Designing a minibinder against a bacterial ester cyclase

We begin with a 91-residue minibinder that lays two helices across a bacterial ester cyclase, mostly against its strands.

Here is the target sequence: MRAGFPDIQWTLDEMIAENDRVTACFTMRGTHQGSSFGVPATGKNIKVSAVNFYRFSEEKLREERGQPDLSNLLEQIGGIPA

And here is the starting design: NNEAFLTPEEREREIERTARLALKLLRHSLRQLRNLLENGDPDVSKDDMRNMYGQAKAMYDWIKRKYGRFLPRELERAKRVLAELKAMLAQ

Folding the sequences together gives this model.
């Protein structure tokens, strides 16, 4: 992600909190301006969803897990067949 | 809808609880990013740190929009930290 998309921008679309857990839904946008996943720069604009999960215990963050839609990203830049 | 089932007091407490949890997450993210910028990590590139900044900024914007009336001083402090981290990333 880092090498190919130097202009990445994020928006937070939704945050749901219940008890000690938070789920945050983001949209990532950028331009494919460098090699990523073995695919040379294409100049294509990308728009990819990601969901992050968080859990607190004793006022500290104990768990953090991200779920970016990597297959959708690869389809957008031509790294796998559509 | 939930408004019809909650008293005004219950609704306010739930909103405040959610705002506090979201701010706690934002503060954690800012501390993590500051530590990476100050100390480095061989597994974390500068582009990774720019990505973390972008997510923290998005989180700040969302919290301010939804809950700004509950935590104005805490959000002002977070805004200053974001400005500092942005400046560090530009170097």
């Amino acid at each position: 992600m880092r090498a190919g998309f130097p202009d990445i921008q994020w928006t937070l679309d939704e945050m749901i909190a219940e008890n000690d857990r938070v789920t945050a839904c983001f949209t990532m946008r950028g331009t494919h301006q460098g090699s990523s996943f073995g695919v040379p720069a294409t100049g294509k604009n990308i728009k990819v969803s990601a969901v992050n999960f968080y859990r607190f215990s004793e006022e500290k963050l104990r768990e953090e897990r991200g779920q970016p839609d990597l297959s959708n990203l690869l389809e957008q830049i031509g790294g796998i067949p559509a | 809808n939930n408004e019809a089932f909650l008293t005004p007091e219950e609704r306010e407490r739930e909103i405040e609880r959610t705002a506090r949890l979201a701010l706690k997450l934002l503060r954690h993210s800012l501390r993590q990013l500051r530590n990476l910028l100050e100390n480095g990590d061989p597994d974390v590139s500068k582009d990774d740190m720019r990505n973390m900044y972008g997510q923290a900024k998005a989180m700040y914007d969302w919290i301010k929009r939804k809950y700004g009336r509950f935590l104005p001083r805490e959000l002002e402090r977070a805004k200053r930290v974001l400005a500092e981290l942005k400046a560090m990333l530009a170097q």

On the binder's first helix, Leu21, Ala22 and Leu25 cover a largely hydrophobic patch made of the target's Met15, Val22, Tyr54 and Phe56. The second helix runs from Asp47, beside target Arg2, past target Trp10 and Phe26, to Trp62, which rests on target Leu12, Glu14 and Met15.

All structures and binding changes here come from a model's predictions of each interface, and none is measured. Each step makes replacements in the best binder so far, which we call the reference.

Step 1. We start with E14D in the first helix and S45E in a loop, which together are expected to leave binding about the same. Binder Glu14 only grazes target Ala17, and the shorter aspartate has no lasting contact. Position 45 has no steady partner as either serine or glutamate. The starting design remains the reference.

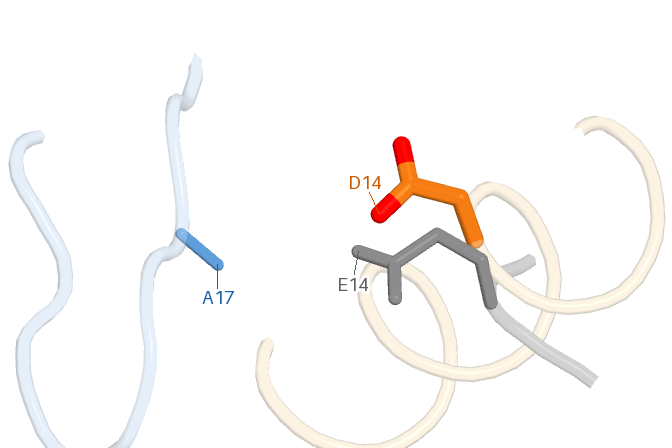
E14D beside target Ala17, with the old side chain in gray, the new one in orange and the target in blue. Each close-up shows one of several predicted models, with close polar atoms joined by dashes; the text follows the consensus of the predictions, so the two can differ.

Step 2. R17S in the first helix, paired with A58Y in the second, is expected to hurt badly. In the reference, binder Arg17 merely brushes target Ala17, Glu18 and Asn19, while Ala58 sits against target Trp10, Thr11 and Phe26. The variant cannot be placed reliably, so we have no new contacts to read. A tyrosine may be too bulky where a methyl group fits, though we cannot separate the two replacements. We keep neither.

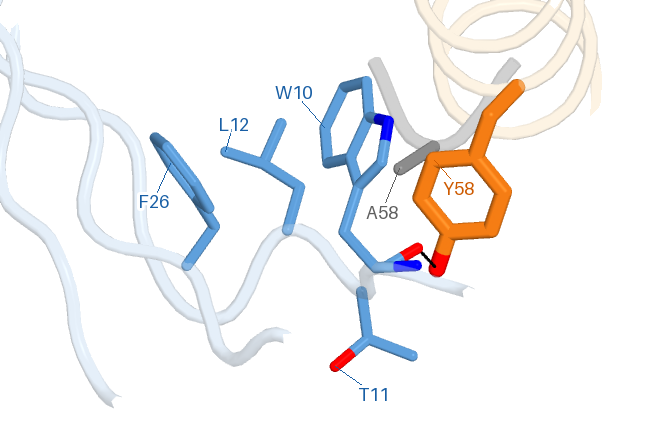
A58Y with target Trp10, Thr11, Leu12 and Phe26.

Step 3. Now take W62Y, in the second helix, which is expected to help. Tyrosine keeps the tryptophan's contacts with target Leu12, Glu14 and Met15, adds Asp13, and forms a hydrogen bond to the backbone of Met15. This strand seems to suit a ring that can lie along it while offering a polar group to the main chain. The variant becomes the reference.

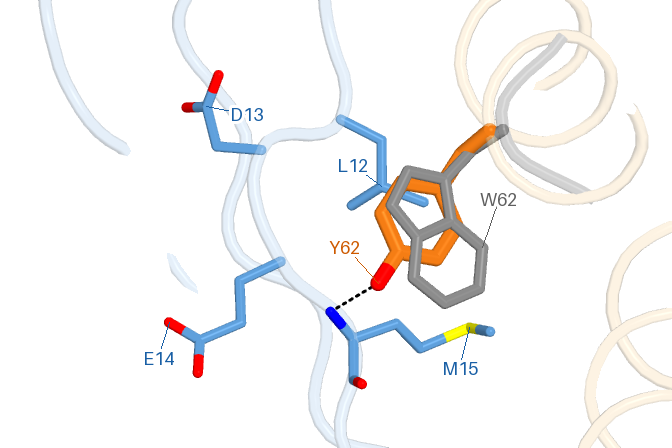
W62Y with target Leu12, Asp13, Glu14 and Met15.

Step 4. On the same helix, M59L and Y62R together are expected to hurt a great deal. Binder Met59 rests on target Leu12, whereas leucine only skims Leu12 and Met15. Arg62 still touches target Leu12 and finds a hydrogen bond to the Asp13 backbone, but gives up Glu14 and Met15. Binder Leu25 also loses target Val22. Thinner packing is a plausible cause, though either replacement could contribute, and both are dropped.

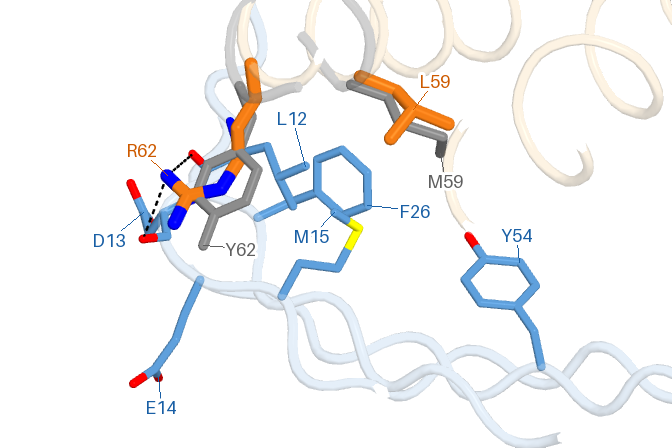
Y62R and M59L with target Leu12 through Met15, Phe26 and Tyr54.

Step 5. Next comes Y62V alone, and it is expected to hurt severely. Valine reaches only target Leu12 and has no hydroxyl for the backbone hydrogen bond, while binder Met59 loses its own contact with Leu12. Being hydrophobic is apparently not enough at position 62, where reach and a broad ring seem to matter. Tyr62 stays.

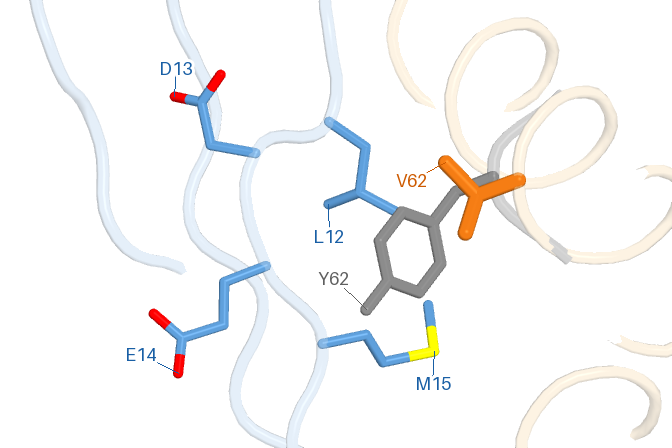
Y62V with target Leu12, Asp13, Glu14 and Met15.

Step 6. We combine A22F in the first helix with D47E in the second, and the pair is expected to help. Where alanine touches only target Met15, phenylalanine spreads over Met15, Ile16, Ala17 and Val22. Binder position 47 shifts from target Arg2 to Ala3, and binder Met59 gains target Met15. Burying more nonpolar surface under the ring is the likelier explanation, but this step alone cannot assign the credit. Both replacements enter the reference.

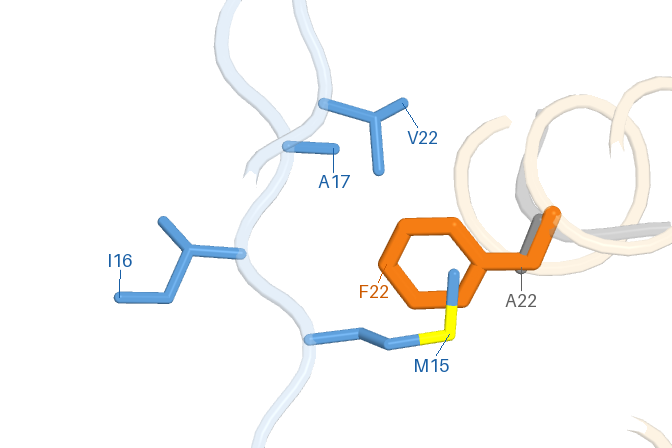
A22F with target Met15, Ile16, Ala17 and Val22.

Step 7. Further along the first helix, S29K is expected to help. The serine has no stable partner, but lysine is long enough to form a salt bridge with target Glu64, which probably accounts for the gain. Elsewhere, binder Asp48 pairs with target Arg2, binder Tyr62 picks up target Asp13 again, and binder Glu47 leaves target Ala3. We carry Lys29 forward.

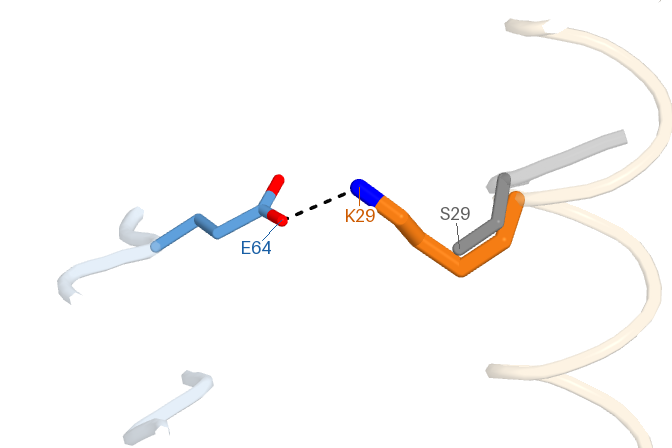
S29K with target Glu64.

Step 8. What about L25A, one turn back? It is expected to hurt greatly. Binder Leu25 lies among target Val22, Tyr54, Phe56 and Leu61, and alanine retains only the aromatic partners. The second helix adjusts too, as Met59 trades target Met15 for Phe26 and binder Ile63 meets Met15. The small side chain probably leaves a hydrophobic hollow underfilled, and the reference keeps its leucine.

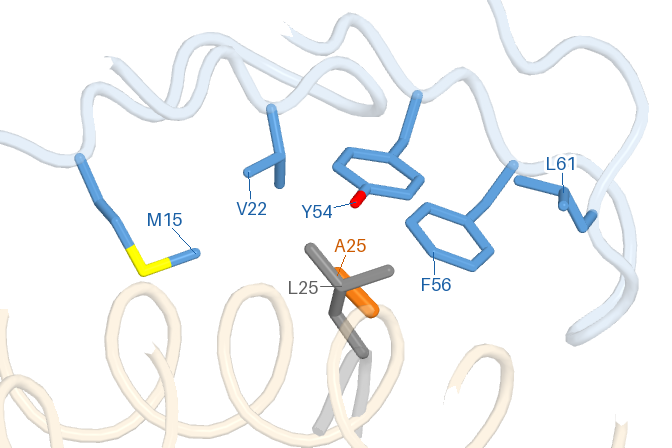
L25A with target Met15, Val22, Tyr54, Phe56 and Leu61.

Step 9. Next door, K24H is expected to make little difference. The lysine leans on target Phe56 and forms a salt bridge with Glu59 in a target loop. Histidine touches both and bonds to the Glu59 backbone, so one polar interaction may stand in for another. We stay with Lys24.

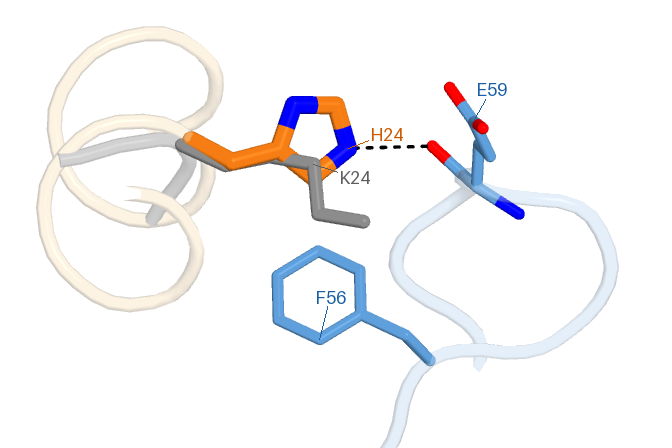
K24H with target Phe56 and Glu59.

Step 10. With L21K, also in the first helix, predicted binding holds about level. Leucine's contacts with target Val22 and Phe56 give way to a hydrogen bond from lysine to the backbone of target Asn19, and binder Asp48 loses its salt bridge to target Arg2. Perhaps position 21 is near enough to the rim for a polar alternative to work. The reference is unchanged.

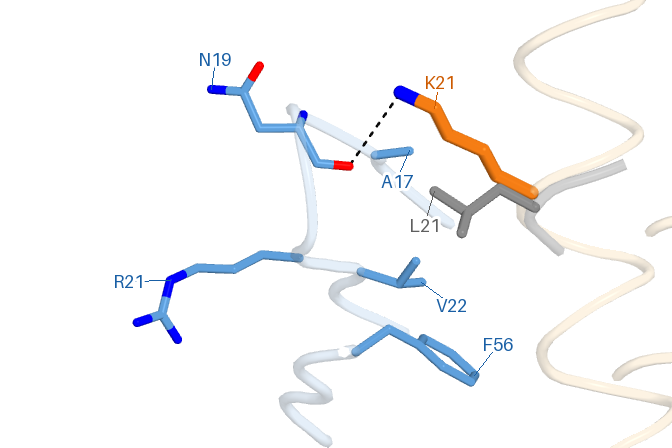
L21K with target Ala17, Asn19, Arg21, Val22 and Phe56.

Step 11. E47D restores the starting residue in the second helix and is expected neither to help nor to hurt. Either acid lies against target Arg2. Binder Asn51 gains packing with target Trp10, while the binder's Asp48 salt bridge disappears. This reversal suggests that Phe22 supplies the gain in step 6. Glu47 remains in the reference.

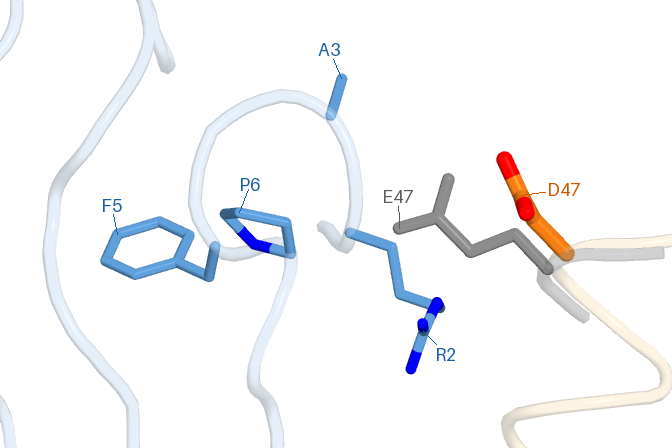
E47D with target Arg2, Ala3, Phe5 and Pro6.

Step 12. In a loop near the binder's amino terminus, E3D is expected to be neutral. Neither side chain makes lasting contact with the target. The bridge from binder Asp48 to target Arg2 vanishes again, for no reason the contacts reveal, which suggests that it is fragile and contributes little. We leave this replacement behind.

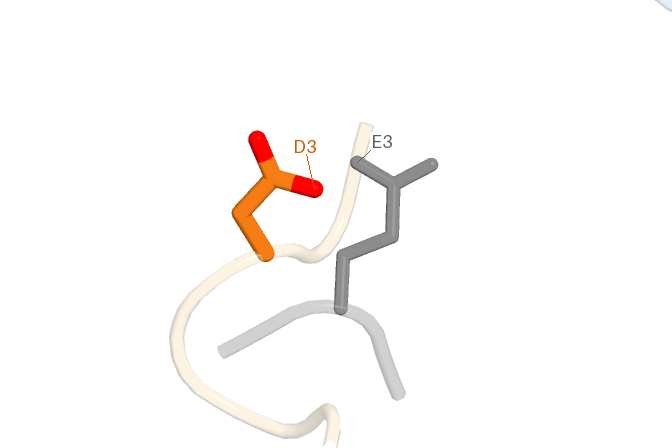
E3D, with no target residue near enough to be drawn.

Step 13. Back on the second helix, E47H leaves expected binding much as it is. Histidine keeps the contact with target Arg2, adds a hydrogen bond to its backbone and reaches target Pro6. These extra contacts bring no evident benefit, so the reference stands.

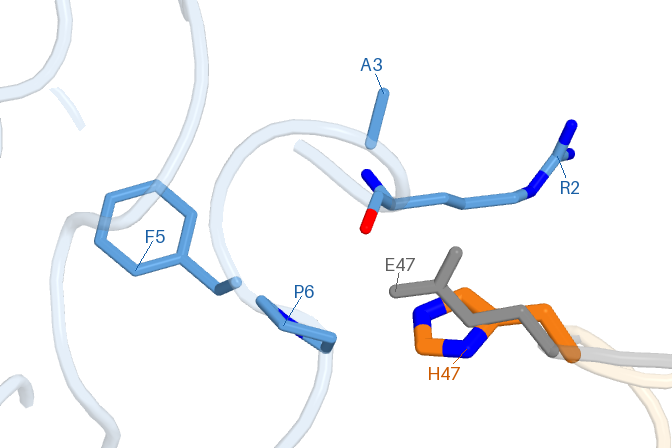
E47H with target Arg2, Ala3, Phe5 and Pro6.

Step 14. We turn to F22Q in the first helix, which is expected to hurt. Glutamine touches target Met15 and Ala17 and bonds to the Met15 backbone, but loses the ring's contacts with Ile16 and Val22. Binder Leu21 gains target Ala17, and binder Ile63 gains target Met15. These additions apparently fail to make up for the broad nonpolar coverage of phenylalanine, which we retain.

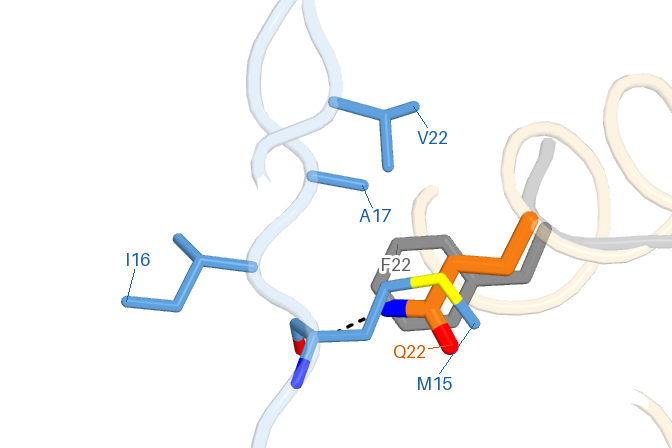
F22Q with target Met15, Ile16, Ala17 and Val22.

Step 15. For E47M, no appreciable change in binding is expected. Methionine leaves target Arg2 and only grazes Pro6, and binder Asp48 loses its salt bridge. With two acids, histidine and methionine all faring alike, position 47 appears to bear little of the load. Glu47 stays.

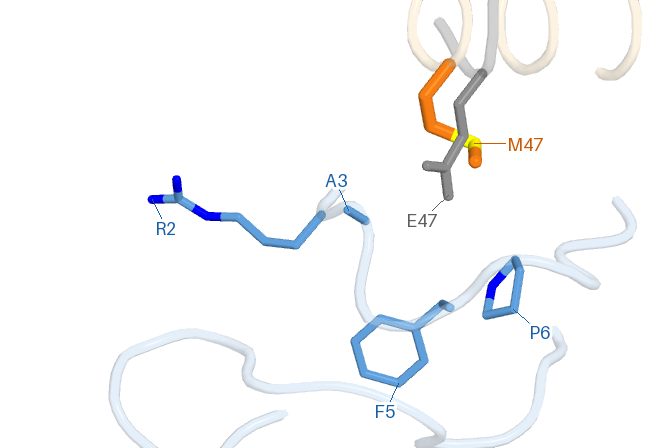
E47M with target Arg2, Ala3, Phe5 and Pro6.

Step 16. N51Q lengthens an amide on the second helix, and predicted binding is about the same. Both side chains form a hydrogen bond with target Trp10, and glutamine also touches target Ile8. The preserved bond may be why the exchange is tolerated. We keep Asn51.

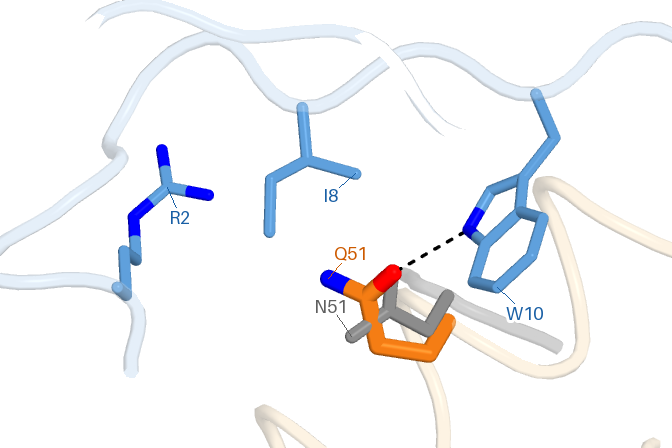
N51Q with target Arg2, Ile8 and Trp10.

The best design overall is the reference from step 7, carrying A22F, S29K, D47E and W62Y. Its interface is modelled with confidence, and it is predicted to bind far better than the starting design.

Here is its sequence: NNEAFLTPEEREREIERTARLFLKLLRHKLRQLRNLLENGDPDVSKEDMRNMYGQAKAMYDYIKRKYGRFLPRELERAKRVLAELKAMLAQ

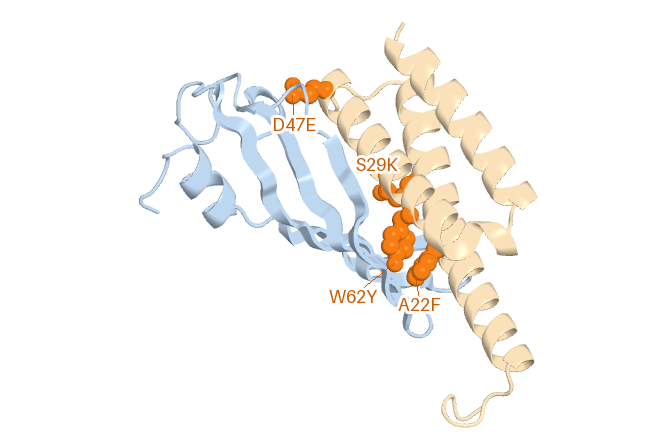
The whole final complex, with the target in pale blue, the binder in pale orange and the side chains that differ from the start as orange spheres.

So what does this target want from a binder? On the first helix, the predictions favor substantial hydrophobic side chains: phenylalanine at 22 across target Met15, Ile16, Ala17 and Val22, and leucine at 25 among target Val22, Tyr54, Phe56 and Leu61. Beside them, they favor lysine at 29 to pair with target Glu64. On the second helix, they favor tyrosine at 62, lying along target Leu12 to Met15 and bonding to the backbone. Binder positions 21, 24, 47 and 51 accept the alternatives tried, without predicted gain.

The predictions argue against shrinking the binder's Leu25 or Tyr62, or trading its Phe22 for a polar amide. With less certainty, because these replacements come with partners, they also argue against arginine at 62 and a bulky ring at 58, where alanine sits close against target Trp10 and Phe26.